User: The target is a KH type-2 domain-containing protein from Eucalyptus, possibly just one domain of it, and the binder is an antibody Fv.

Target sequence: MARKVVIDLMTEDNTRKAKARTIATSAATDVISTRYVGERGTMLEVIAERIEADTVVGKIRKEAKLRDAKLISVGDQN

Starting antibody: VH: QVQLVQSGAEVKKPGASVKVSCKAFGYISEFSIIHWVRQAPGQGLEWVGWIIMGNGKTNYAQKFQGRVTMTRDTSISTAYMELSRLRSDDTAVYYCARVAEDDWSLAIWGQGTMVTVSS VL: DIQMTQSPSSVSASVGDRVTIACRASESIYSDLNWYQQRPGKAPQLLIYTASSLQSGVPSRFSGSGSGTDFTLTINSLQPEDFATYYCQQIQDNPSTFGGGTKLEIK

This is the structural model for those sequences.
């Protein structure tokens, strides 16, 4: 069953958002989709077969320099 | 600066398969994503799918699911797209394009590979 | 799938004219829109990424605007090399989809 992870990137900077999206796409197993969600497009939604949410958030904070990025939700994709 | 060079034109009969290569010259990171986009004669652009060079993960348009296979050989910085059970409406120019790591744009395109499917 | 509706399908204009091309998404794509130029017989070339950011080496007479569902590409003071077909592309969701194209022809 696919998992859905939502991460608030806490930024509107399109370059850093794109880097975060690339990091998540590479780190999750069998990614189904990535997309921006939320009112200002600051949240990254990742749907994948397997994803280690804490690891992905940590990589985003370090490698995309988004120290305030935070996990919003983790669950099964319905 | 990265350059993408594709394999040459192919003529195939219906029912056959074709495998198009896309060799990258210049630096390719493990995060590099190669998209495949096709264009039938006189038509617009149609997305086929993408592959991540570092881990080989793929994502295909539903229309091609079950007929397309994308692979890569990181030792020679080359991505491949194989399309099976060809039919005449698969006649198109097939492009590879590299996603820029920091903006998800298709900044660099190969020259295109004409695939003609005719009986 | 996110449908991209591009208009007009063609436009005739003269060197020096200002031209705008519109692209509408069937649902919000935020700023996840790119613009490409394709000359006959050539691969597409990136002009604008993220709705409004100019790709390196692209002349400043090109500009992009919009967010959400409505986007425009503007070419100020057309030059002879600008007569080509232009495509928008959304990258918000899979499958990534392109507009139908706008052919810009010399009057």
């Amino acid at each position: 069953m696919a998992r859905k992870v939502v991460i608030d990137l806490m930024t509107e900077d399109n370059t850093r958002k794109a880097k975060a999206r690339t990091i998540a796409t590479s780190a999750a197993t069998d990614v189904i989709s990535t997309r921006y969600v939320g009112e200002r497009g600051t949240m990254l939604e990742v749907i994948a077969e397997r994803i280690e949410a804490d690891t992905v958030v940590g990589k985003i904070r370090k490698e995309a320099k988004l120290r305030d990025a935070k996990l919003i939700s983790v669950g099964d994709q319905n | 600066q990265v350059q993408l060079v594709q394999s040459g034109a192919e003529v195939k009969k219906p029912g056959a398969s074709v495998k198009v290569s896309c060799k990258a010259f210049g630096y390719i990171s493990e995060f590099s994503i190669i998209h495949w986009v096709r264009q039938a004669p006189g038509q617009g652009l149609e997305w086929v799918g993408w592959i991540i060079m570092g881990n080989g993960k793929t994502n295909y348009a539903q229309k091609f699911q079950g007929r397309v296979t994308m692979t890569r050989d990181t030792s020679i910085s080359t991505a491949y797209m194989e399309l099976s059970r060809l039919r005449s409406d698969d006649t198109a120019v097939y492009y590879c394009a590299r996603v820029a790591e920091d903006d998800w744009s298709l900044a660099i395109w190969g020259q295109g590979t004409m695939v003609t499917v005719s009986s | 799938d996110i449908q991209m509706t591009q208009s007009p399908s063609s436009v005739s204009a003269s060197v020096g004219d200002r031209v705008t091309i519109a692209c509408r998404a069937s649902e919000s794509i935020y700023s996840d829109l790119n613009w490409y130029q394709q000359r006959p017989g050539k691969a597409p070339q990136l002009l604008i990424y993220t709705a409004s950011s100019l790709q390196s080496g692209v002349p400043s007479r090109f500009s992009g605007s919009g967010s959400g569902t409505d986007f425009t590409l503007t070419i100020n003071s057309l030059q002879p090399e600008d007569f080509a077909t232009y495509y928008c592309q959304q990258i918000q969701d899979n499958p990534s989809t392109f507009g139908g194209g706008t052919k810009l022809e010399i009057k």

Where does the antibody sit?

Reply: It covers a target helix, roughly Asn14 to Ala27, and a neighbouring strand, Ile32 to Val37, with their adjoining loops. Numbering is sequential along each chain. All structures and binding effects here are computed predictions, not measurements.

User: Should light-chain D32V with Q92V go into the affinity-maturation round?

Reply: No; the pair is predicted to undermine binding. Light-chain Asp32 starts with a salt bridge to target Arg21, while light-chain Gln92 hydrogen-bonds to target Arg21 and Tyr36. Valine may be too nonpolar here, but the mutant cannot be placed reliably, and neither substitution can be blamed alone.

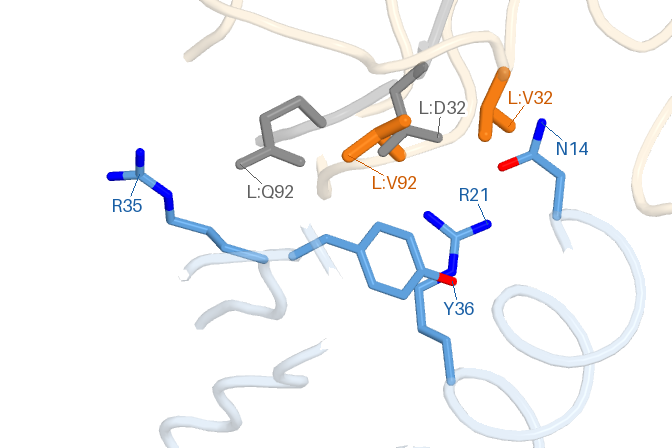
Light-chain D32V and Q92V, with old side chains in gray, new ones in orange, and target Arg21, Arg35 and Tyr36 in blue. Only one of the repeated predictions is pictured each time, with dashes for its possible hydrogen bonds; a bond that most other predictions lack is treated as absent in the text.

User: What is the expected binding outcome of light-chain D32E?

Reply: Probably much improved binding, so this becomes the working design. Glutamate keeps the aspartate's contact with target Tyr36 but loses the Arg21 salt bridge, while light-chain Asp93 gains one with target Arg35. The longer side chain may let the light chain settle differently.

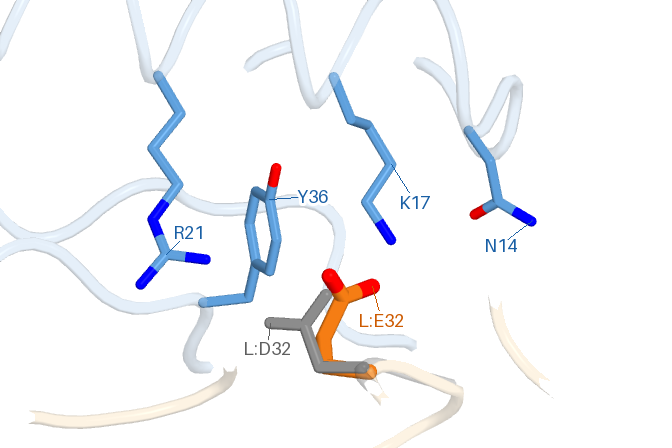
Light-chain D32E beside target Lys17, Arg21 and Tyr36.

User: Give me a call on heavy-chain W104V: keep, cut, or indifferent?

Reply: Cut; predicted binding worsens. The tryptophan lies against target Ala18, Arg21 and Thr25, and hydrogen-bonds to Thr22 and the Ala18 backbone. Valine makes no lasting contact, presumably because it lacks both the reach and the ring's hydrogen-bond donor.

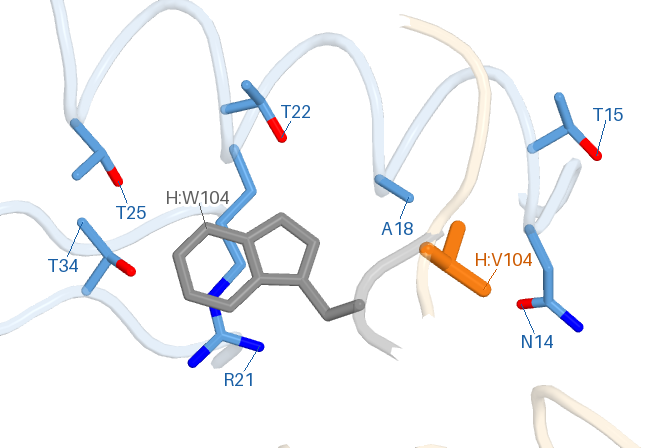
Heavy-chain W104V with target Ala18, Arg21, Thr22 and Thr25.

User: Does light-chain N94H belong in the maturation round?

Reply: Optional; modelled binding seems unaffected, and the asparagine stays. Its hydrogen bond to the target Ile32 backbone gives way to histidine contacts with Ser33 and Thr34, and heavy-chain Lys57 gains a bond to the target Ala28 backbone. These changes may cancel out.

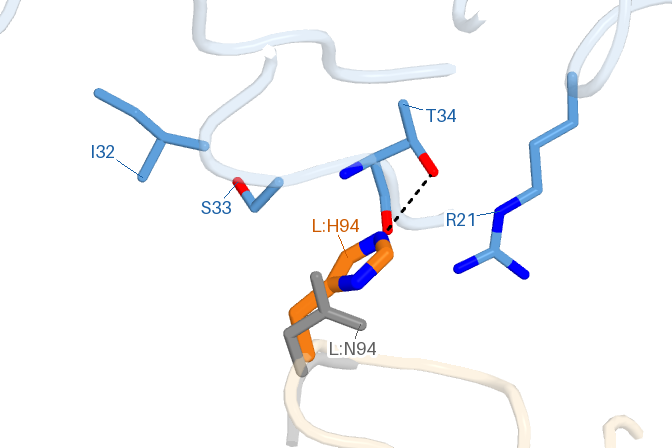
Light-chain N94H near target Ile32, Ser33 and Thr34.

User: What should I expect from heavy-chain F31Q with N59M?

Reply: Predicted binding is about unchanged, so neither is carried forward. Glutamine loses the phenylalanine's contact with target Ser26. Methionine replaces a hydrogen bond to the target Ile32 backbone with packing against Val31 and Ile32. Both could be neutral, or one could offset the other.

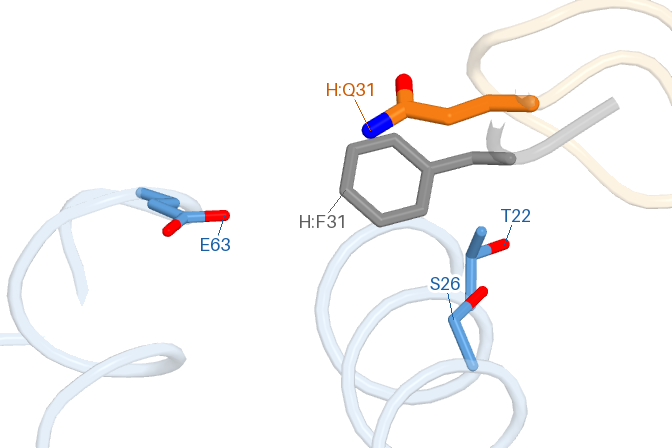
Heavy-chain F31Q with target Thr22, Ser26 and Glu63.

User: Keep, cut, or indifferent on heavy-chain F31Y with light-chain I91V?

Reply: Keep; predicted binding improves, and both join the working design. Where phenylalanine meets only target Ser26, tyrosine also reaches Thr22 and Ile23 and hydrogen-bonds to Glu63. Light-chain position 91 retains its backbone bond to target Arg21. The added hydroxyl is a plausible cause, though this mutant cannot separate the two substitutions.

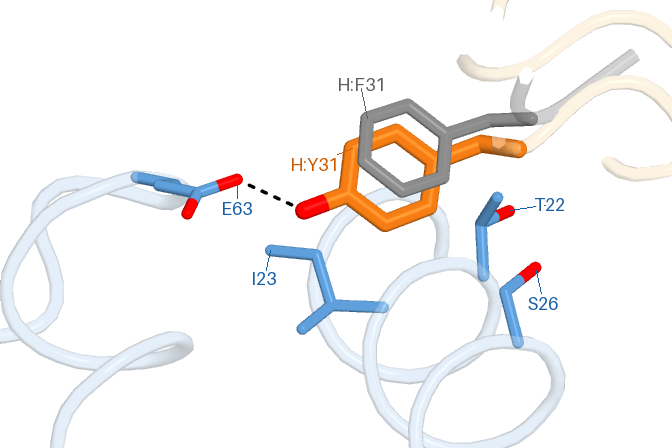
Heavy-chain F31Y among target Thr22, Ile23, Ser26 and Glu63.

User: Should heavy-chain W50M go into the round?

Reply: Optional; computed binding is similar, and the tryptophan stays. Its ring rests on target Thr25, whereas methionine finds no consistent partner, which suggests this contact contributes little.

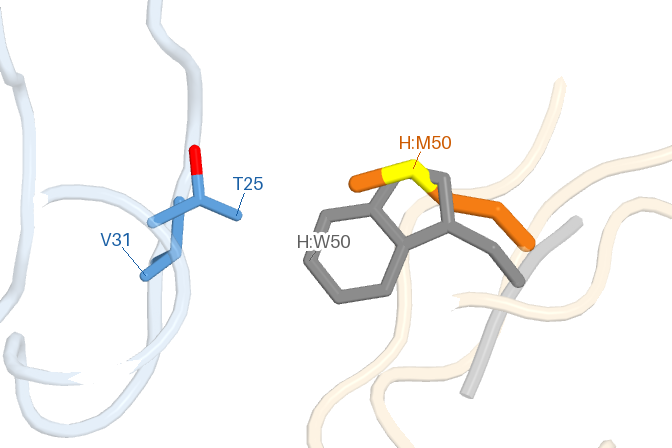
Heavy-chain W50M near target Thr25 and Val31.

User: What is the expected outcome of light-chain D93M?

Reply: Binding is predicted to fall sharply. The salt bridge to target Arg35 disappears, and methionine only grazes Arg21, Thr34 and Arg35. Light-chain Gln92 gains contact with target Arg35, while heavy-chain Lys57 loses its packing against target Asp30. The missing negative charge is the likeliest cause.

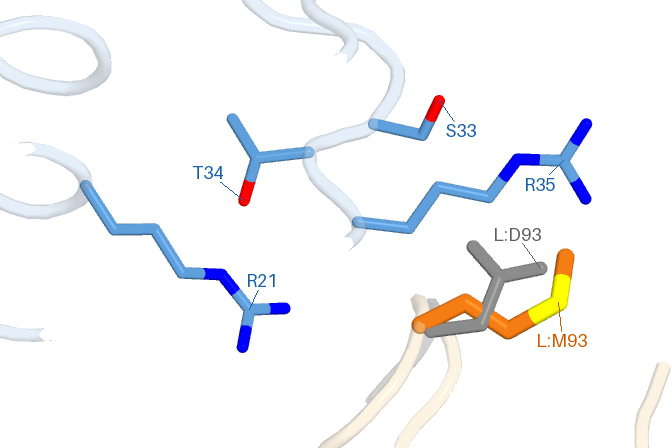
Light-chain D93M with target Arg21, Thr34 and Arg35.

User: What is your call on light-chain Q92E?

Reply: Cut; modelled binding is far worse. Glutamate preserves the glutamine's contacts with target Arg21 and Tyr36 and even adds a salt bridge to Arg35, so the contacts do not explain the drop.

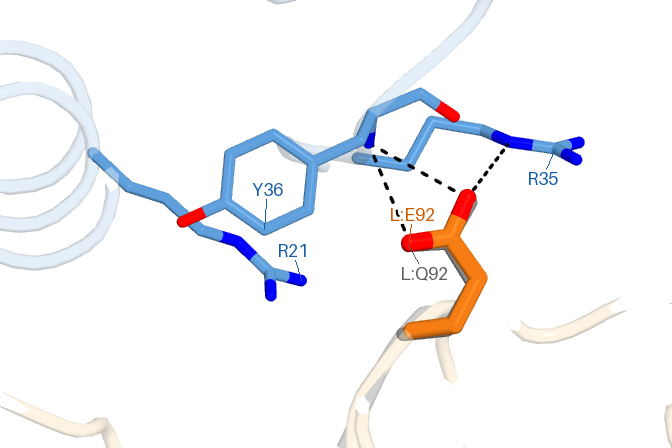
Light-chain Q92E beside target Arg21, Arg35 and Tyr36.

User: Should light-chain T50A with D93Y go forward?

Reply: No; the prediction is much weaker binding. Alanine touches target Asn14 as threonine does, but tyrosine lies against Arg35 without the aspartate's salt bridge. Heavy-chain Tyr31 gains packing against target Glu63, and heavy-chain Lys57 loses it against target Asp30. The parallel with D93M points to the lost charge, although T50A may contribute.

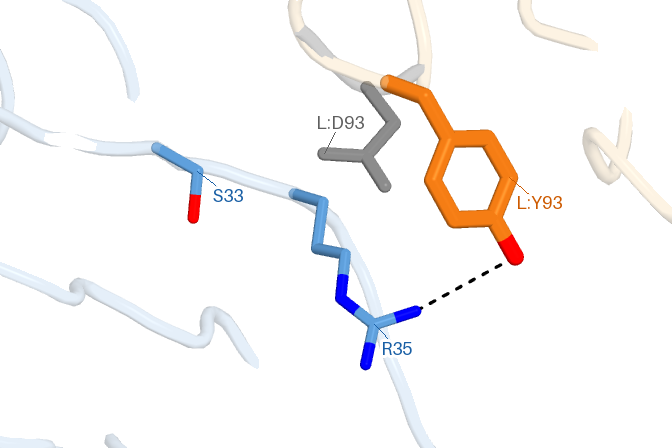
Light-chain D93Y near target Ser33 and Arg35.

User: How is heavy-chain N55T expected to affect binding?

Reply: Probably very little, and the asparagine stays. Its hydrogen bond to the target Ser26 backbone becomes a glancing contact with threonine, so that bond appears dispensable.

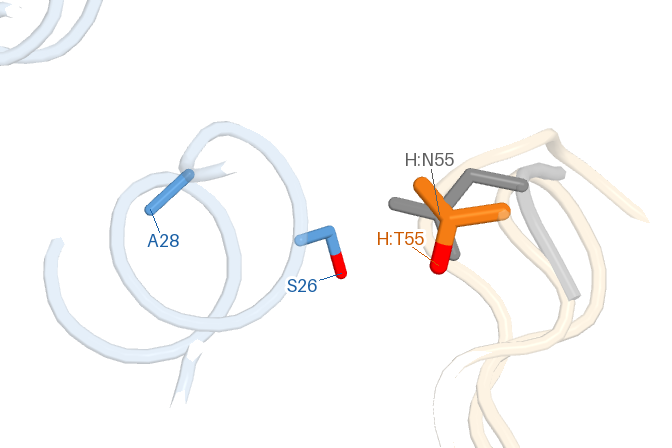
Heavy-chain N55T with target Ser26 and Ala28.

User: Heavy-chain Y31N with W104T: keep, cut, or indifferent?

Reply: Cut; predicted binding worsens greatly. Asparagine loses the tyrosine's contacts with target Thr22, Ile23 and Glu63 and merely brushes Ser26. Threonine retains only the tryptophan's contact with target Arg21, without either hydrogen bond. Removing both rings probably leaves the helix poorly covered, though each substitution's share is unknown.

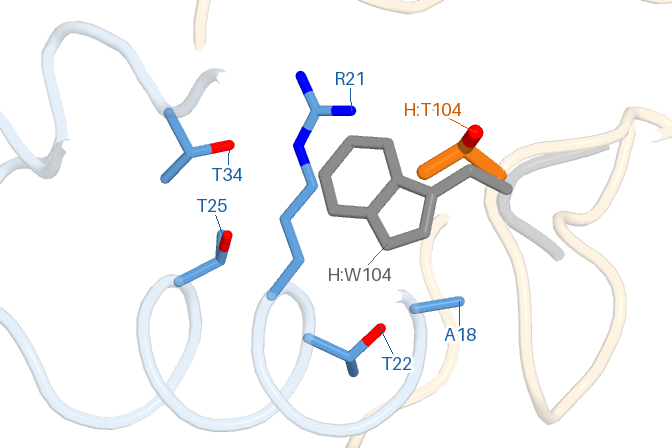
Heavy-chain W104T facing target Ala18, Arg21, Thr22 and Thr25.

User: Is light-chain Y30K one for the maturation round?

Reply: No; it is predicted to weaken binding severely. Tyrosine spreads across target Tyr36, Val37, Arg40 and Gly41, whereas lysine keeps only Val37. Packing also disappears between light-chain Gln92 and target Tyr36, and between heavy-chain Lys57 and target Asp30. The hydrogen bond to the target Gly38 backbone survives, suggesting that the ring's broad surface is what matters.

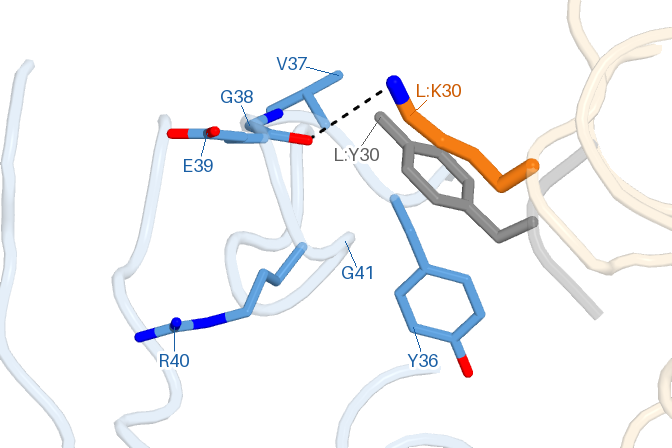
Light-chain Y30K beside target Tyr36, Val37, Gly38, Arg40 and Gly41.

User: What outcome is expected for light-chain V91W?

Reply: Diminished binding is predicted. Both residues make the same backbone hydrogen bond to target Arg21, so the contacts offer no explanation. Crowding by the much larger ring is one possibility.

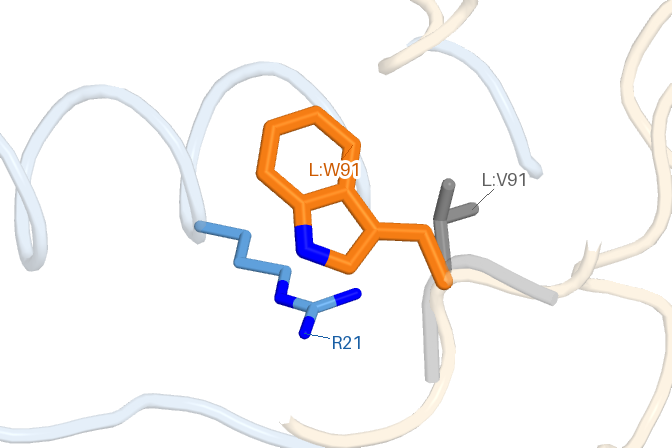
Light-chain V91W next to target Arg21.

User: Give me a call on heavy-chain V99Q.

Reply: Keep; predicted binding improves greatly, making this the working design. Valine has no stable target contact, and glutamine only skims target Thr22. Elsewhere, heavy-chain Trp50 reaches target Val31, and heavy-chain Asn55 and Lys57 gain hydrogen bonds to target Ser26. That lysine gives up its salt bridge and packing with target Asp30, and heavy-chain Trp104 loses its packing against target Thr22. The benefit may be indirect, through repositioned heavy-chain loops.

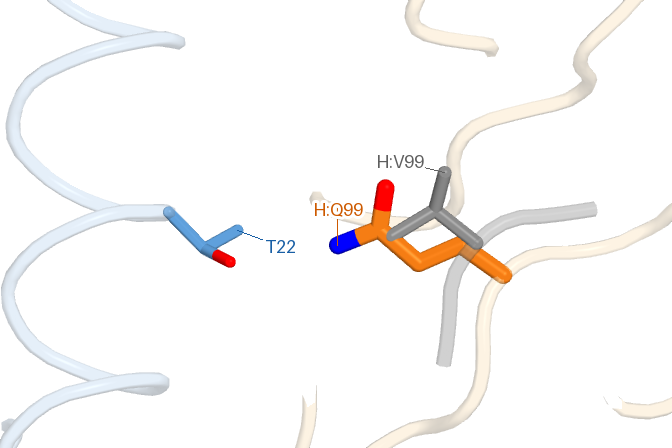
Heavy-chain V99Q near target Thr22.

User: On this background, should light-chain Q92E go into the round?

Reply: Optional; predicted binding is about the same, so glutamine stays. Both residues make the same contacts with target Arg21, Arg35 and Tyr36, with no added salt bridge this time. The earlier penalty apparently depends on the surrounding design.

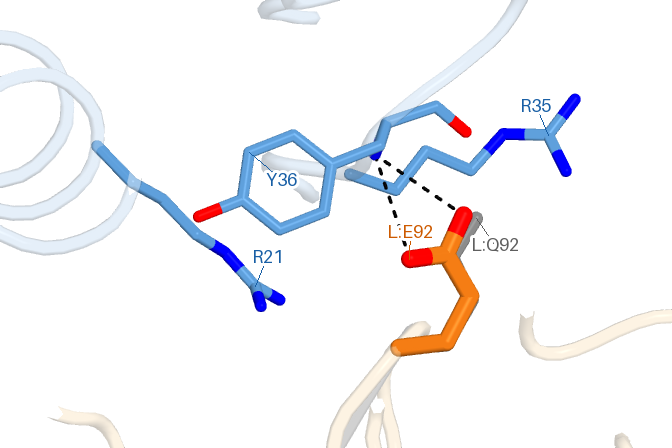
Light-chain Q92E with target Arg21, Arg35 and Tyr36.

User: Which design comes out best overall?

Reply: The one carrying heavy-chain F31Y and V99Q with light-chain D32E and I91V. It is predicted to bind far better than the start, with a confidently modelled interface.

Its sequence is: VH: QVQLVQSGAEVKKPGASVKVSCKAFGYISEYSIIHWVRQAPGQGLEWVGWIIMGNGKTNYAQKFQGRVTMTRDTSISTAYMELSRLRSDDTAVYYCARQAEDDWSLAIWGQGTMVTVSS VL: DIQMTQSPSSVSASVGDRVTIACRASESIYSELNWYQQRPGKAPQLLIYTASSLQSGVPSRFSGSGSGTDFTLTINSLQPEDFATYYCQQVQDNPSTFGGGTKLEIK

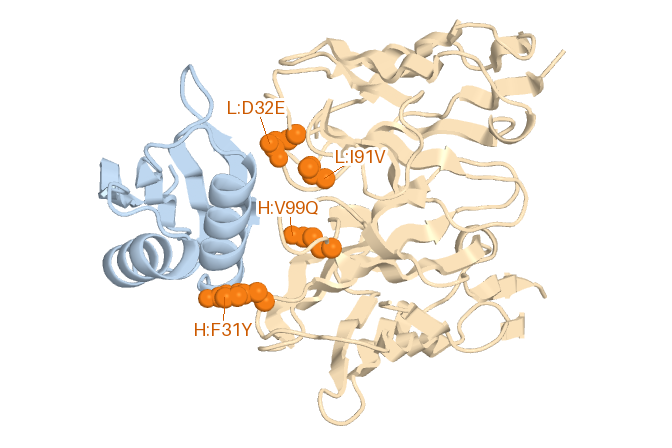
The whole final complex, with the target in pale blue, the antibody in pale orange, and side chains that differ from the start as orange spheres.

User: What does this target want from a binder?

Reply: The predictions favor aromatic rings that also hydrogen-bond: heavy-chain Trp104 and Tyr31 on the target helix, and light-chain Tyr30 on the strand and following loop. They also favor an acidic side chain at light-chain 93, facing target Arg35. Glutamate at light-chain 32 and glutamine at heavy-chain 99 seem to help indirectly, and a compact residue suits light-chain 91. Heavy-chain 50, 55 and 59 and light-chain 94 appear more tolerant.

They argue against shrinking heavy-chain Trp104, replacing the light-chain Tyr30 ring, removing the charge of light-chain Asp93, or adding bulk at light-chain 91. Glutamine is the safer choice at light-chain 92, where glutamate is at best neutral in the predictions despite the nearby target arginines.